Reading a nanobody interface on a DUF488 protein

The target was a DUF488 domain-containing protein from Alphaproteobacteria, possibly one domain of a longer chain. Its site comprised helical stretches and neighbouring loops, mixing charged and hydrophobic side chains.

Target sequence: MILTSSWFTPLPADHLHIGISRGVPRGMKAGYKRYLKLNPGPWFNSCRTPKEYFDRYYGEILKPLDSARTVEEILQLADGKIPVLVCFESIKPESGWCDRALVSTWLHDELGMEVCEFGHEHLGHGWQHPKLDPALRKPLAP

Starting nanobody: EVQLVESGGGVVQPGGSLRLSCVASRITSRLYAMAWYRQTPGNQRDWLATIIRDDKTSYADSVKGRFTVSRDNAKNTVYLQMNSLRPEDTALYYCRDYAGDYWGQGTLVTVSS

Folding the sequences together gives this model.
């Protein structure tokens, strides 16, 4: 099981924050891990549209990765805890889209995995993930 | 729900071969991505191999070149061909469906001289 959340969401003791953003919140206390292979490139703040960002992230970050090995590396990093992939954006719609949603779409399409937002599993996963830009959302393909 | 059944385990001498099978018994499984794991007592399950769409495969370094994952979608079956077996390959072997996170009960492989 892999979930998504924000850096700022408190988690139960059997869950682990795994950062996939280029940075970590200032003053973030110990008890987190980082998975750097999912960090966006230097272009992360220079894209003009959600579609441009999506295309860059898929082509430059996700496409070169082996999806099964990526999942296994994340699970090993979590060391028996439930890994929660985090970036900065909150669940609130006005906070915008986040890389964690793009990872959820990728793992759905590659492995059929259901990577939901922690505490909001009813909102969907993959191409229905609540932090995917609304213009990019579509029905989940089999 | 998906029900997974592993078979083909047994006792084999070092250097021998075995072919494991994992059959999905529920028709609603799409078998997008299936994996093999193994477990020894007191340890976590170790990932071995994964097969995804278009028969793309991935292997753990410890088994690459000795183990081959394949599948037959018409039979809803995934295989693990294990060659050049060693005593350290002795374990309970599990298959996994990544969709819905389903696991089988396991099949025991013993490599012993």
């Amino acid at each position: 099981m892999i979930l998504t959340s924000s850096w700022f969401t408190p988690l139960p003791a059997d869950h682990l924050h795994i950062g996939i953003s280029r940075g970590v919140p200032r003053g973030m206390k110990a008890g987190y891990k980082r998975y750097l292979k999912l960090n966006p490139g230097p272009w992360f703040n220079s894209c003009r549209t959600p579609k441009e960002y999506f295309d860059r992230y898929y082509g430059e970050i996700l496409k070169p990765l082996d999806s099964a090995r990526t999942v296994e590396e994340i699970l090993q990093l979590a060391d028996g805890k439930i890994p929660v992939l985090v970036c900065f954006e909150s669940i609130k719609p006005e906070s915008g889209w986040c890389d964690r949603a793009l990872v959820s779409t990728w793992l759905h399409d590659e492995l059929g995995m259901e990577v939901c937002e922690f505490g909001h599993e009813h909102l969907g996963h993959g191409w229905q993930h609540p932090k995917l830009d609304p213009a990019l959302r579509k029905p989940l393909a089999p | 729900e998906v029900q997974l059944v592993e078979s083909g385990g047994g006792v084999v001498q070092p250097g021998g071969s075995l072919r494991l099978s994992c059959v999905a018994s529920r028709i609603t499984s799409r078998l997008y991505a299936m994996a093999w794991y193994r477990q020894t007592p007191g340890n976590q399950r170790d990932w071995l191999a994964t097969i995804i769409r278009d028969d793309k495969t991935s292997y753990a370094d410890s088994v690459k070149g000795r183990f081959t994952v394949s599948r037959d979608n018409a039979k809803n079956t995934v295989y693990l061909q294990m060659n050049s077996l060693r005593p350290e390959d002795t374990a309970l072997y599990y298959c996994r469906d990544y969709a819905g996170d389903y696991w089988g009960q396991g099949t025991l492989v013993t490599v012993s001289s």

Residues are numbered sequentially along each chain, not by an antibody scheme. Every structure and binding outcome here was predicted, and nothing was measured. Each design was made from, and compared with, the best so far, called the reference. Replacements were always in the nanobody.

The first design changed threonine 50 to tyrosine and aspartate 101 to isoleucine. Thr50, in CDR2, had rested against target Ala68, while Asp101, in CDR3, grazed target Met1. It scored far below the reference. No reliable binding pose emerged, perhaps because a ring crowded the space beside Ala68, though either replacement could have been responsible.

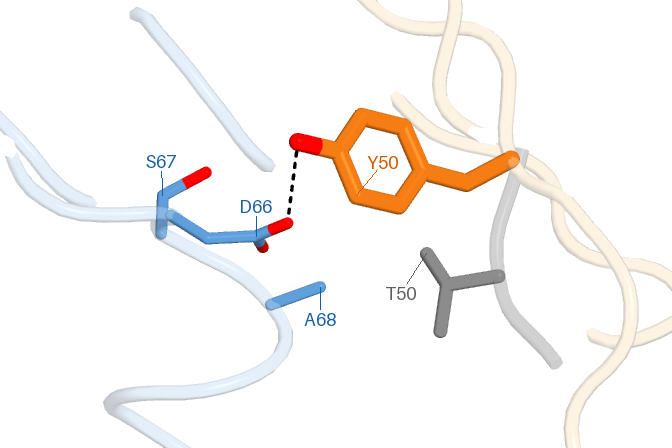
Threonine 50 to tyrosine near target Asp66, Ser67 and Ala68, with the old side chain gray, the new one orange and target residues blue. These views use one predicted model apiece and draw its polar contacts as dashes; the text counts only contacts that most of the models share.

Next came tyrosine 32 to tryptophan and arginine 53 to tyrosine. Tyr32, in CDR1, had brushed target Leu111, Gly112 and Pro142, and Arg53, in CDR2, had hydrogen-bonded to the backbone of target Asp109. The pair fell far below the reference. Its placement was uncertain, and two bulky new rings may have been hard to accommodate.

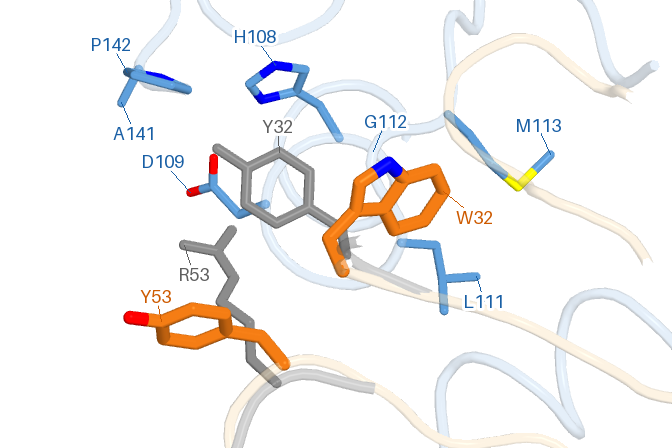
Tyrosine 32 to tryptophan and arginine 53 to tyrosine, overlaid on the reference pose near target Asp109, Leu111 and Pro142.

Another design combined threonine 50 to arginine with arginine 53 to lysine, altering the residues that met target Ala68 and Asp109. It scored far below the reference, without a dependable pose. A long, charged side chain plausibly suited the small methyl group of Ala68 poorly.

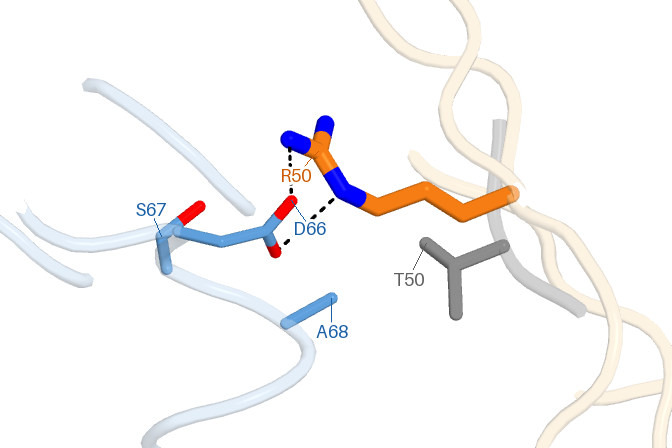
Threonine 50 to arginine beside target Asp66, Ser67 and Ala68.

In CDR1, tyrosine 32 to methionine accompanied alanine 33 to histidine. Ala33 had lain against target Leu111, which Tyr32 touched lightly. The result was far below the reference. The complex was not confidently placed, and histidine may have been too large or polar beside that leucine.

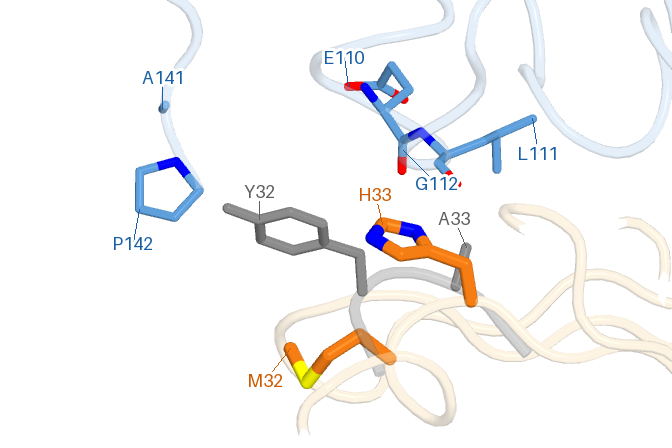
Alanine 33 to histidine and tyrosine 32 to methionine near target Glu110, Leu111 and Gly112.

Isoleucine 52 to asparagine was paired with tyrosine 98 to glutamate. Ile52, in CDR2, had skimmed target Ser67, Glu110 and Leu111, while Tyr98, in CDR3, leaned on target Leu111 and Met113. This design scored far below the reference and had no convincing pose. Glutamate probably fitted badly on a hydrophobic patch near the negatively charged target Glu72.

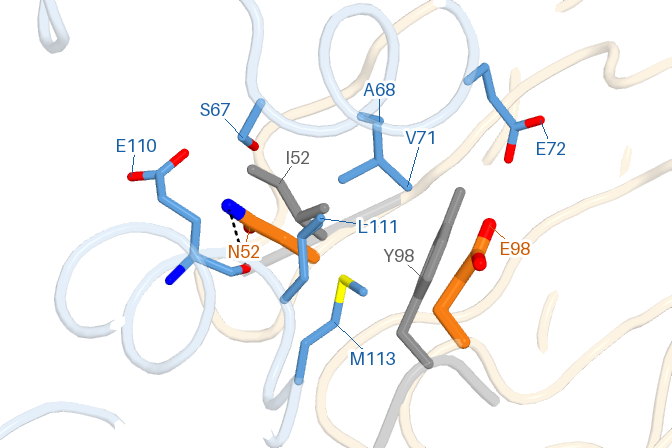
Tyrosine 98 to glutamate and isoleucine 52 to asparagine near target Glu72, Leu111 and Met113.

Within CDR2, threonine 50 to isoleucine came with serine 58 to glycine. The old residues had contacted target Ala68 and hydrogen-bonded to target Asp66, respectively. Together the replacements scored far below the reference. No trustworthy pose remained, possibly because glycine lacked a hydroxyl for Asp66 or isoleucine needed more room.

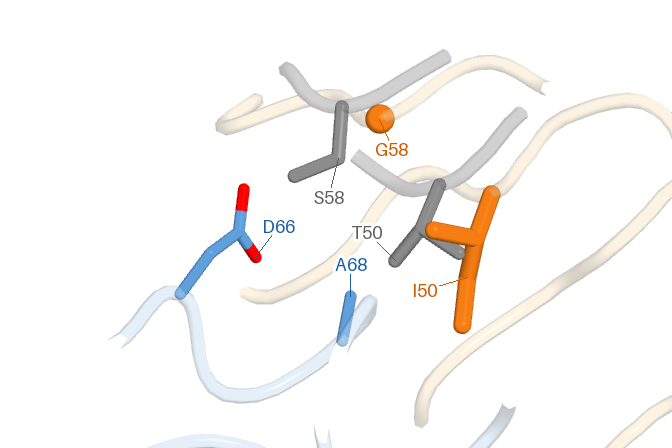
Threonine 50 to isoleucine and serine 58 to glycine beside target Asp66 and Ala68.

Alanine 33 to tryptophan and serine 58 to tryptophan followed, at the contacts with target Leu111 and Asp66. The design landed far below the reference. Its binding mode was unresolved, and the likeliest explanation was crowding where small residues had sat close to the target.

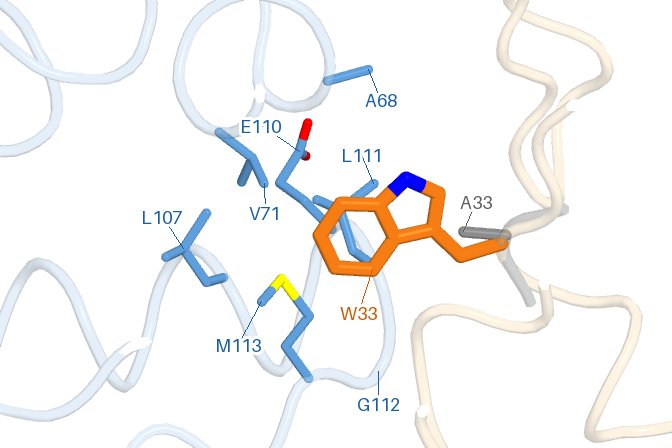
Alanine 33 to tryptophan, overlaid on the reference pose near target Ala68, Val71 and Leu111.

Arginine 53 to serine was tried alone, replacing the hydrogen-bond partner of the target's Asp109 backbone. It scored far below the reference, with no reliable pose. This loss belonged to one position, where length or positive charge may have mattered near the acidic target Asp109 and Glu110.

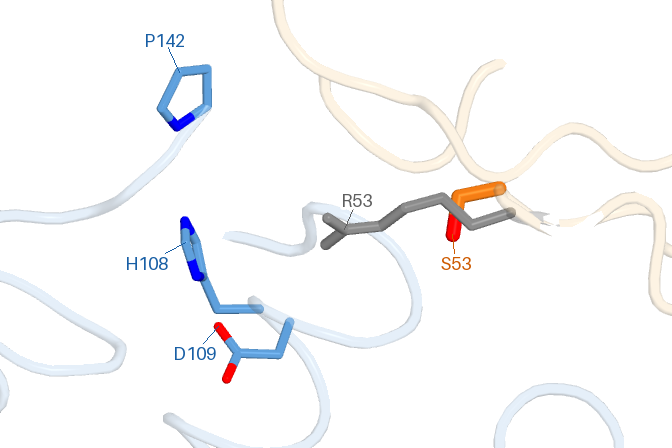
Arginine 53 to serine, overlaid on the reference pose near target His108, Asp109 and Pro142.

Arginine 53 to lysine returned, now with tyrosine 59 to phenylalanine. Arg53 had bonded to target Asp109, and the backbone of Tyr59, in CDR2, to target Arg69. The design scored about level with the reference, which was retained. Phe59 kept the backbone hydrogen bond, while Lys53 made no lasting contact. The Asp109 bond therefore seemed dispensable, at least with a long, positive residue present, and Arg50 became the likelier culprit in the earlier lysine design.

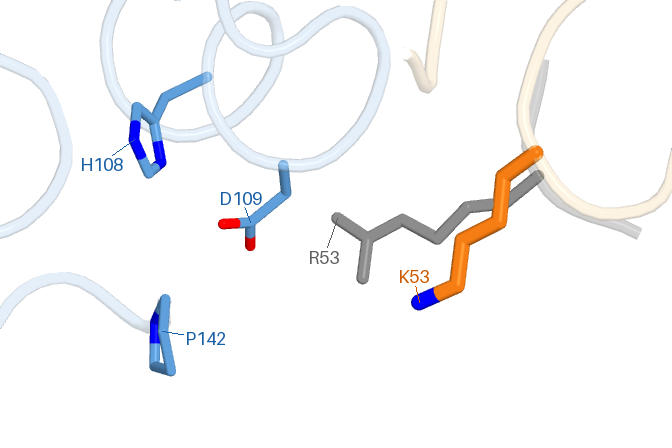
Arginine 53 to lysine near target His108, Asp109 and Pro142.

Isoleucine 52 to leucine was combined with aspartate 55 to glycine. Ile52 had grazed target Ser67, Glu110 and Leu111, and Asp55, also in CDR2, had no persistent contact. This scored above the reference, and both replacements were carried forward. Leu52 grazed the same residues, Gly55 stayed clear, and Arg53 lost its Asp109 bond, so contacts did not explain the gain. Glycine may have eased the loop's turn or removed charge repulsion.

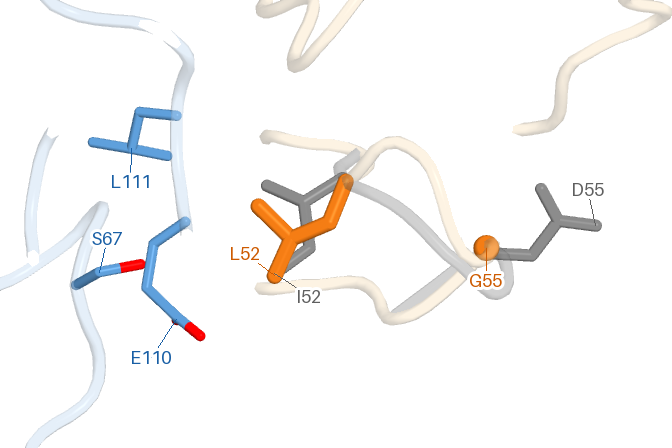
Isoleucine 52 to leucine and aspartate 55 to glycine near target Ser67, Glu110 and Leu111.

Methionine 34 to valine changed a CDR1 residue with no steady hold on the target. The design scored above the reference and took its place. Val34 made no steady contact either, but Tyr98 gained a hydrogen bond to target Glu72, and nanobody Ala99 formed a backbone-to-backbone one with target Leu111. Position 34 usually points into a nanobody's core, so valine probably acted by repositioning the loops.

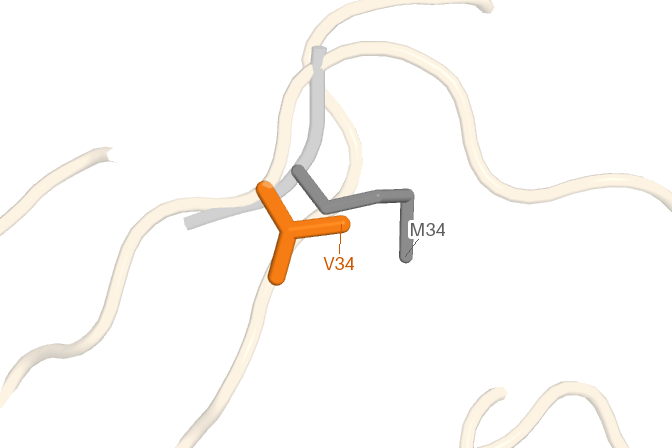
Methionine 34 to valine, with no target residue close enough to draw.

Leucine 52 to histidine then joined arginine 53 to lysine. Leu52 had lightly touched target Ser67, Glu110 and Leu111, while Arg53 no longer had a steady partner. The pair scored above the reference and became the new one. His52 hydrogen-bonded to the backbone of target Glu110 and settled against Leu111, whereas Lys53 remained free. Nanobody Lys56 gained a salt bridge to Glu110, although the Ala99 backbone bond disappeared. Histidine's flat, polar ring plausibly suited this boundary between polar and hydrophobic surface, but its effect was not isolated.

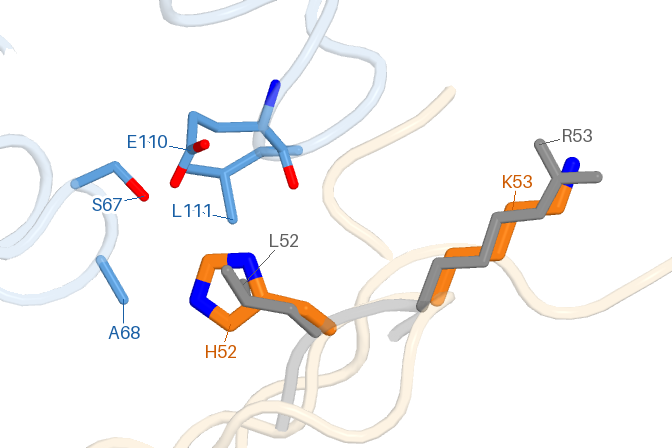
Leucine 52 to histidine and arginine 53 to lysine near target Ser67, Glu110 and Leu111.

Tyrosine 32 to isoleucine came with lysine 56 to glutamate. Tyr32 now rested on target Leu111 and Gly112, and Lys56 paired with target Glu110. The design scored far below the reference. No dependable pose was found, consistent with charge reversal turning attraction into repulsion, though losing the ring could also have contributed.

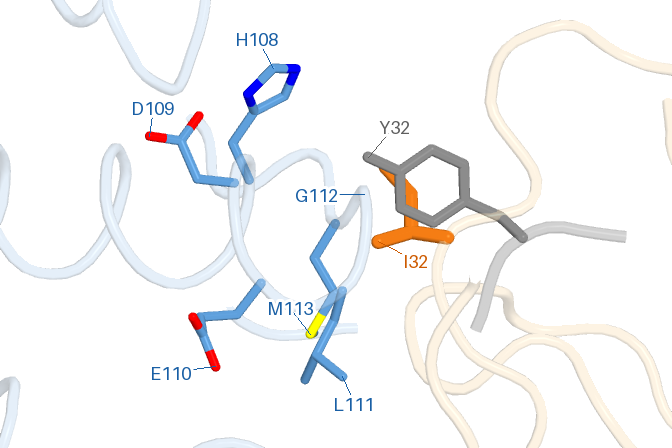
Tyrosine 32 to isoleucine, overlaid on the reference pose near target Glu110, Leu111 and Gly112.

Tyrosine 59 to leucine was tested with tyrosine 98 to tryptophan. Tyr59 had bonded through its backbone to target Arg69, while Tyr98 covered target Val71, Leu111 and Met113 and hydrogen-bonded to Glu72. These scored far below the reference, leaving the pose uncertain. Leucine could in principle have kept a backbone bond, so suspicion fell more on the larger, hydroxyl-free tryptophan.

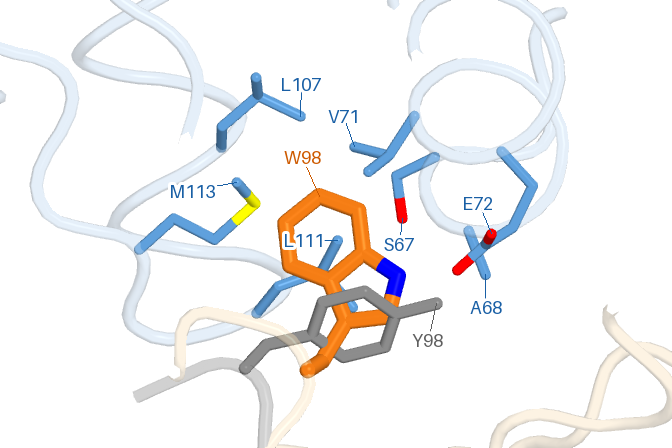
Tyrosine 98 to tryptophan, overlaid on the reference pose near target Val71, Glu72, Leu111 and Met113.

Tyrosine 32 to phenylalanine and tyrosine 98 to valine altered the rings flanking target Leu111. The score was far below that of the reference, and no convincing pose appeared. Phenylalanine was the milder change, whereas valine probably could neither span the hydrophobic patch nor bond to Glu72.

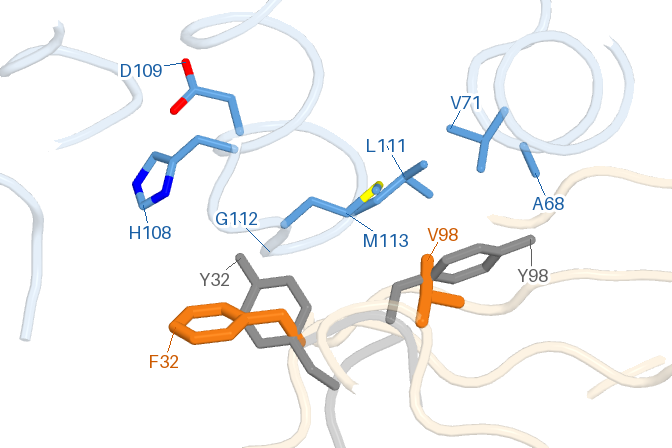
Tyrosine 98 to valine and tyrosine 32 to phenylalanine near target Val71, Leu111, Gly112 and Met113.

Tyrosine 32 to aspartate was paired with arginine 96 to leucine. Tyr32 had lain on target Leu111 and Gly112, and Arg96, in CDR3, had formed a salt bridge with target Glu72. This design scored far below the reference. It lacked a reliable pose, perhaps because it gave up both ring packing and a charge pair.

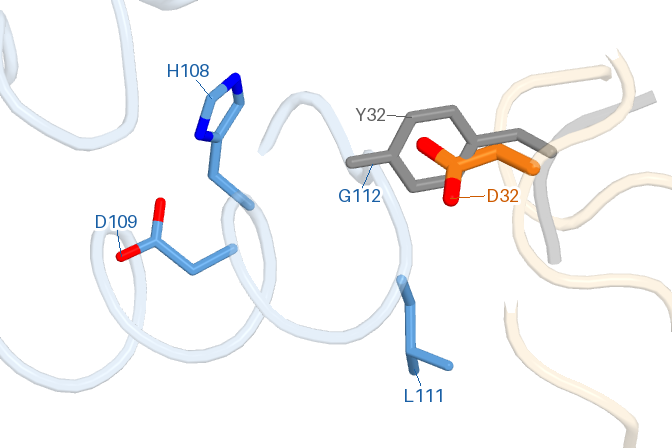
Tyrosine 32 to aspartate, overlaid on the reference pose near target Asp109, Leu111 and Gly112.

The best design overall carried Val34, His52, Lys53 and Gly55. It scored far above the starting nanobody, with a confidently predicted interface.

Final nanobody: EVQLVESGGGVVQPGGSLRLSCVASRITSRLYAVAWYRQTPGNQRDWLATIHKDGKTSYADSVKGRFTVSRDNAKNTVYLQMNSLRPEDTALYYCRDYAGDYWGQGTLVTVSS

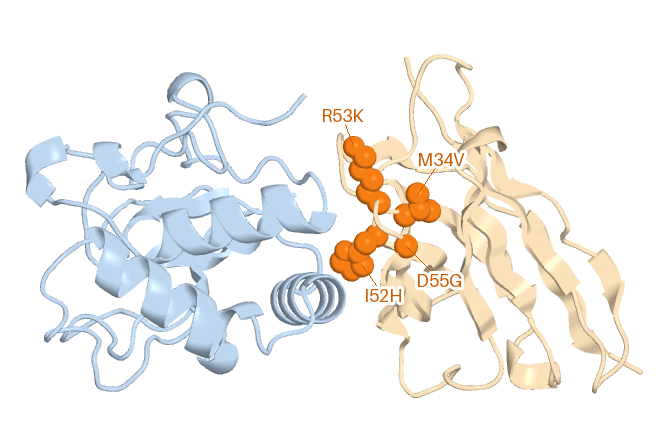
The final complex, with the target pale blue, the nanobody pale orange and side chains differing from the start as orange spheres.

The predictions favored covering the target's hydrophobic patch around Leu111 with nanobody Tyr32, Ala33, His52 and Tyr98, with Ala99 against target Gly112. They also favored complementary partners for the target's charges: Tyr37, Arg96 and Tyr98 for Glu72, Lys56 for Glu110, Ser58 for Asp66, and Asp61 for Arg69. Framework Trp47 lay across target Arg69 and Glu72, and the backbone at nanobody position 59 held Arg69. Valine at 34 and a long, positive residue at 53 were preferred even without steady contact. The predictions argued against bulk at 33, 50 and 58, acids facing the target's glutamates, and replacing Tyr32 or Tyr98, although those warnings all came from paired replacements.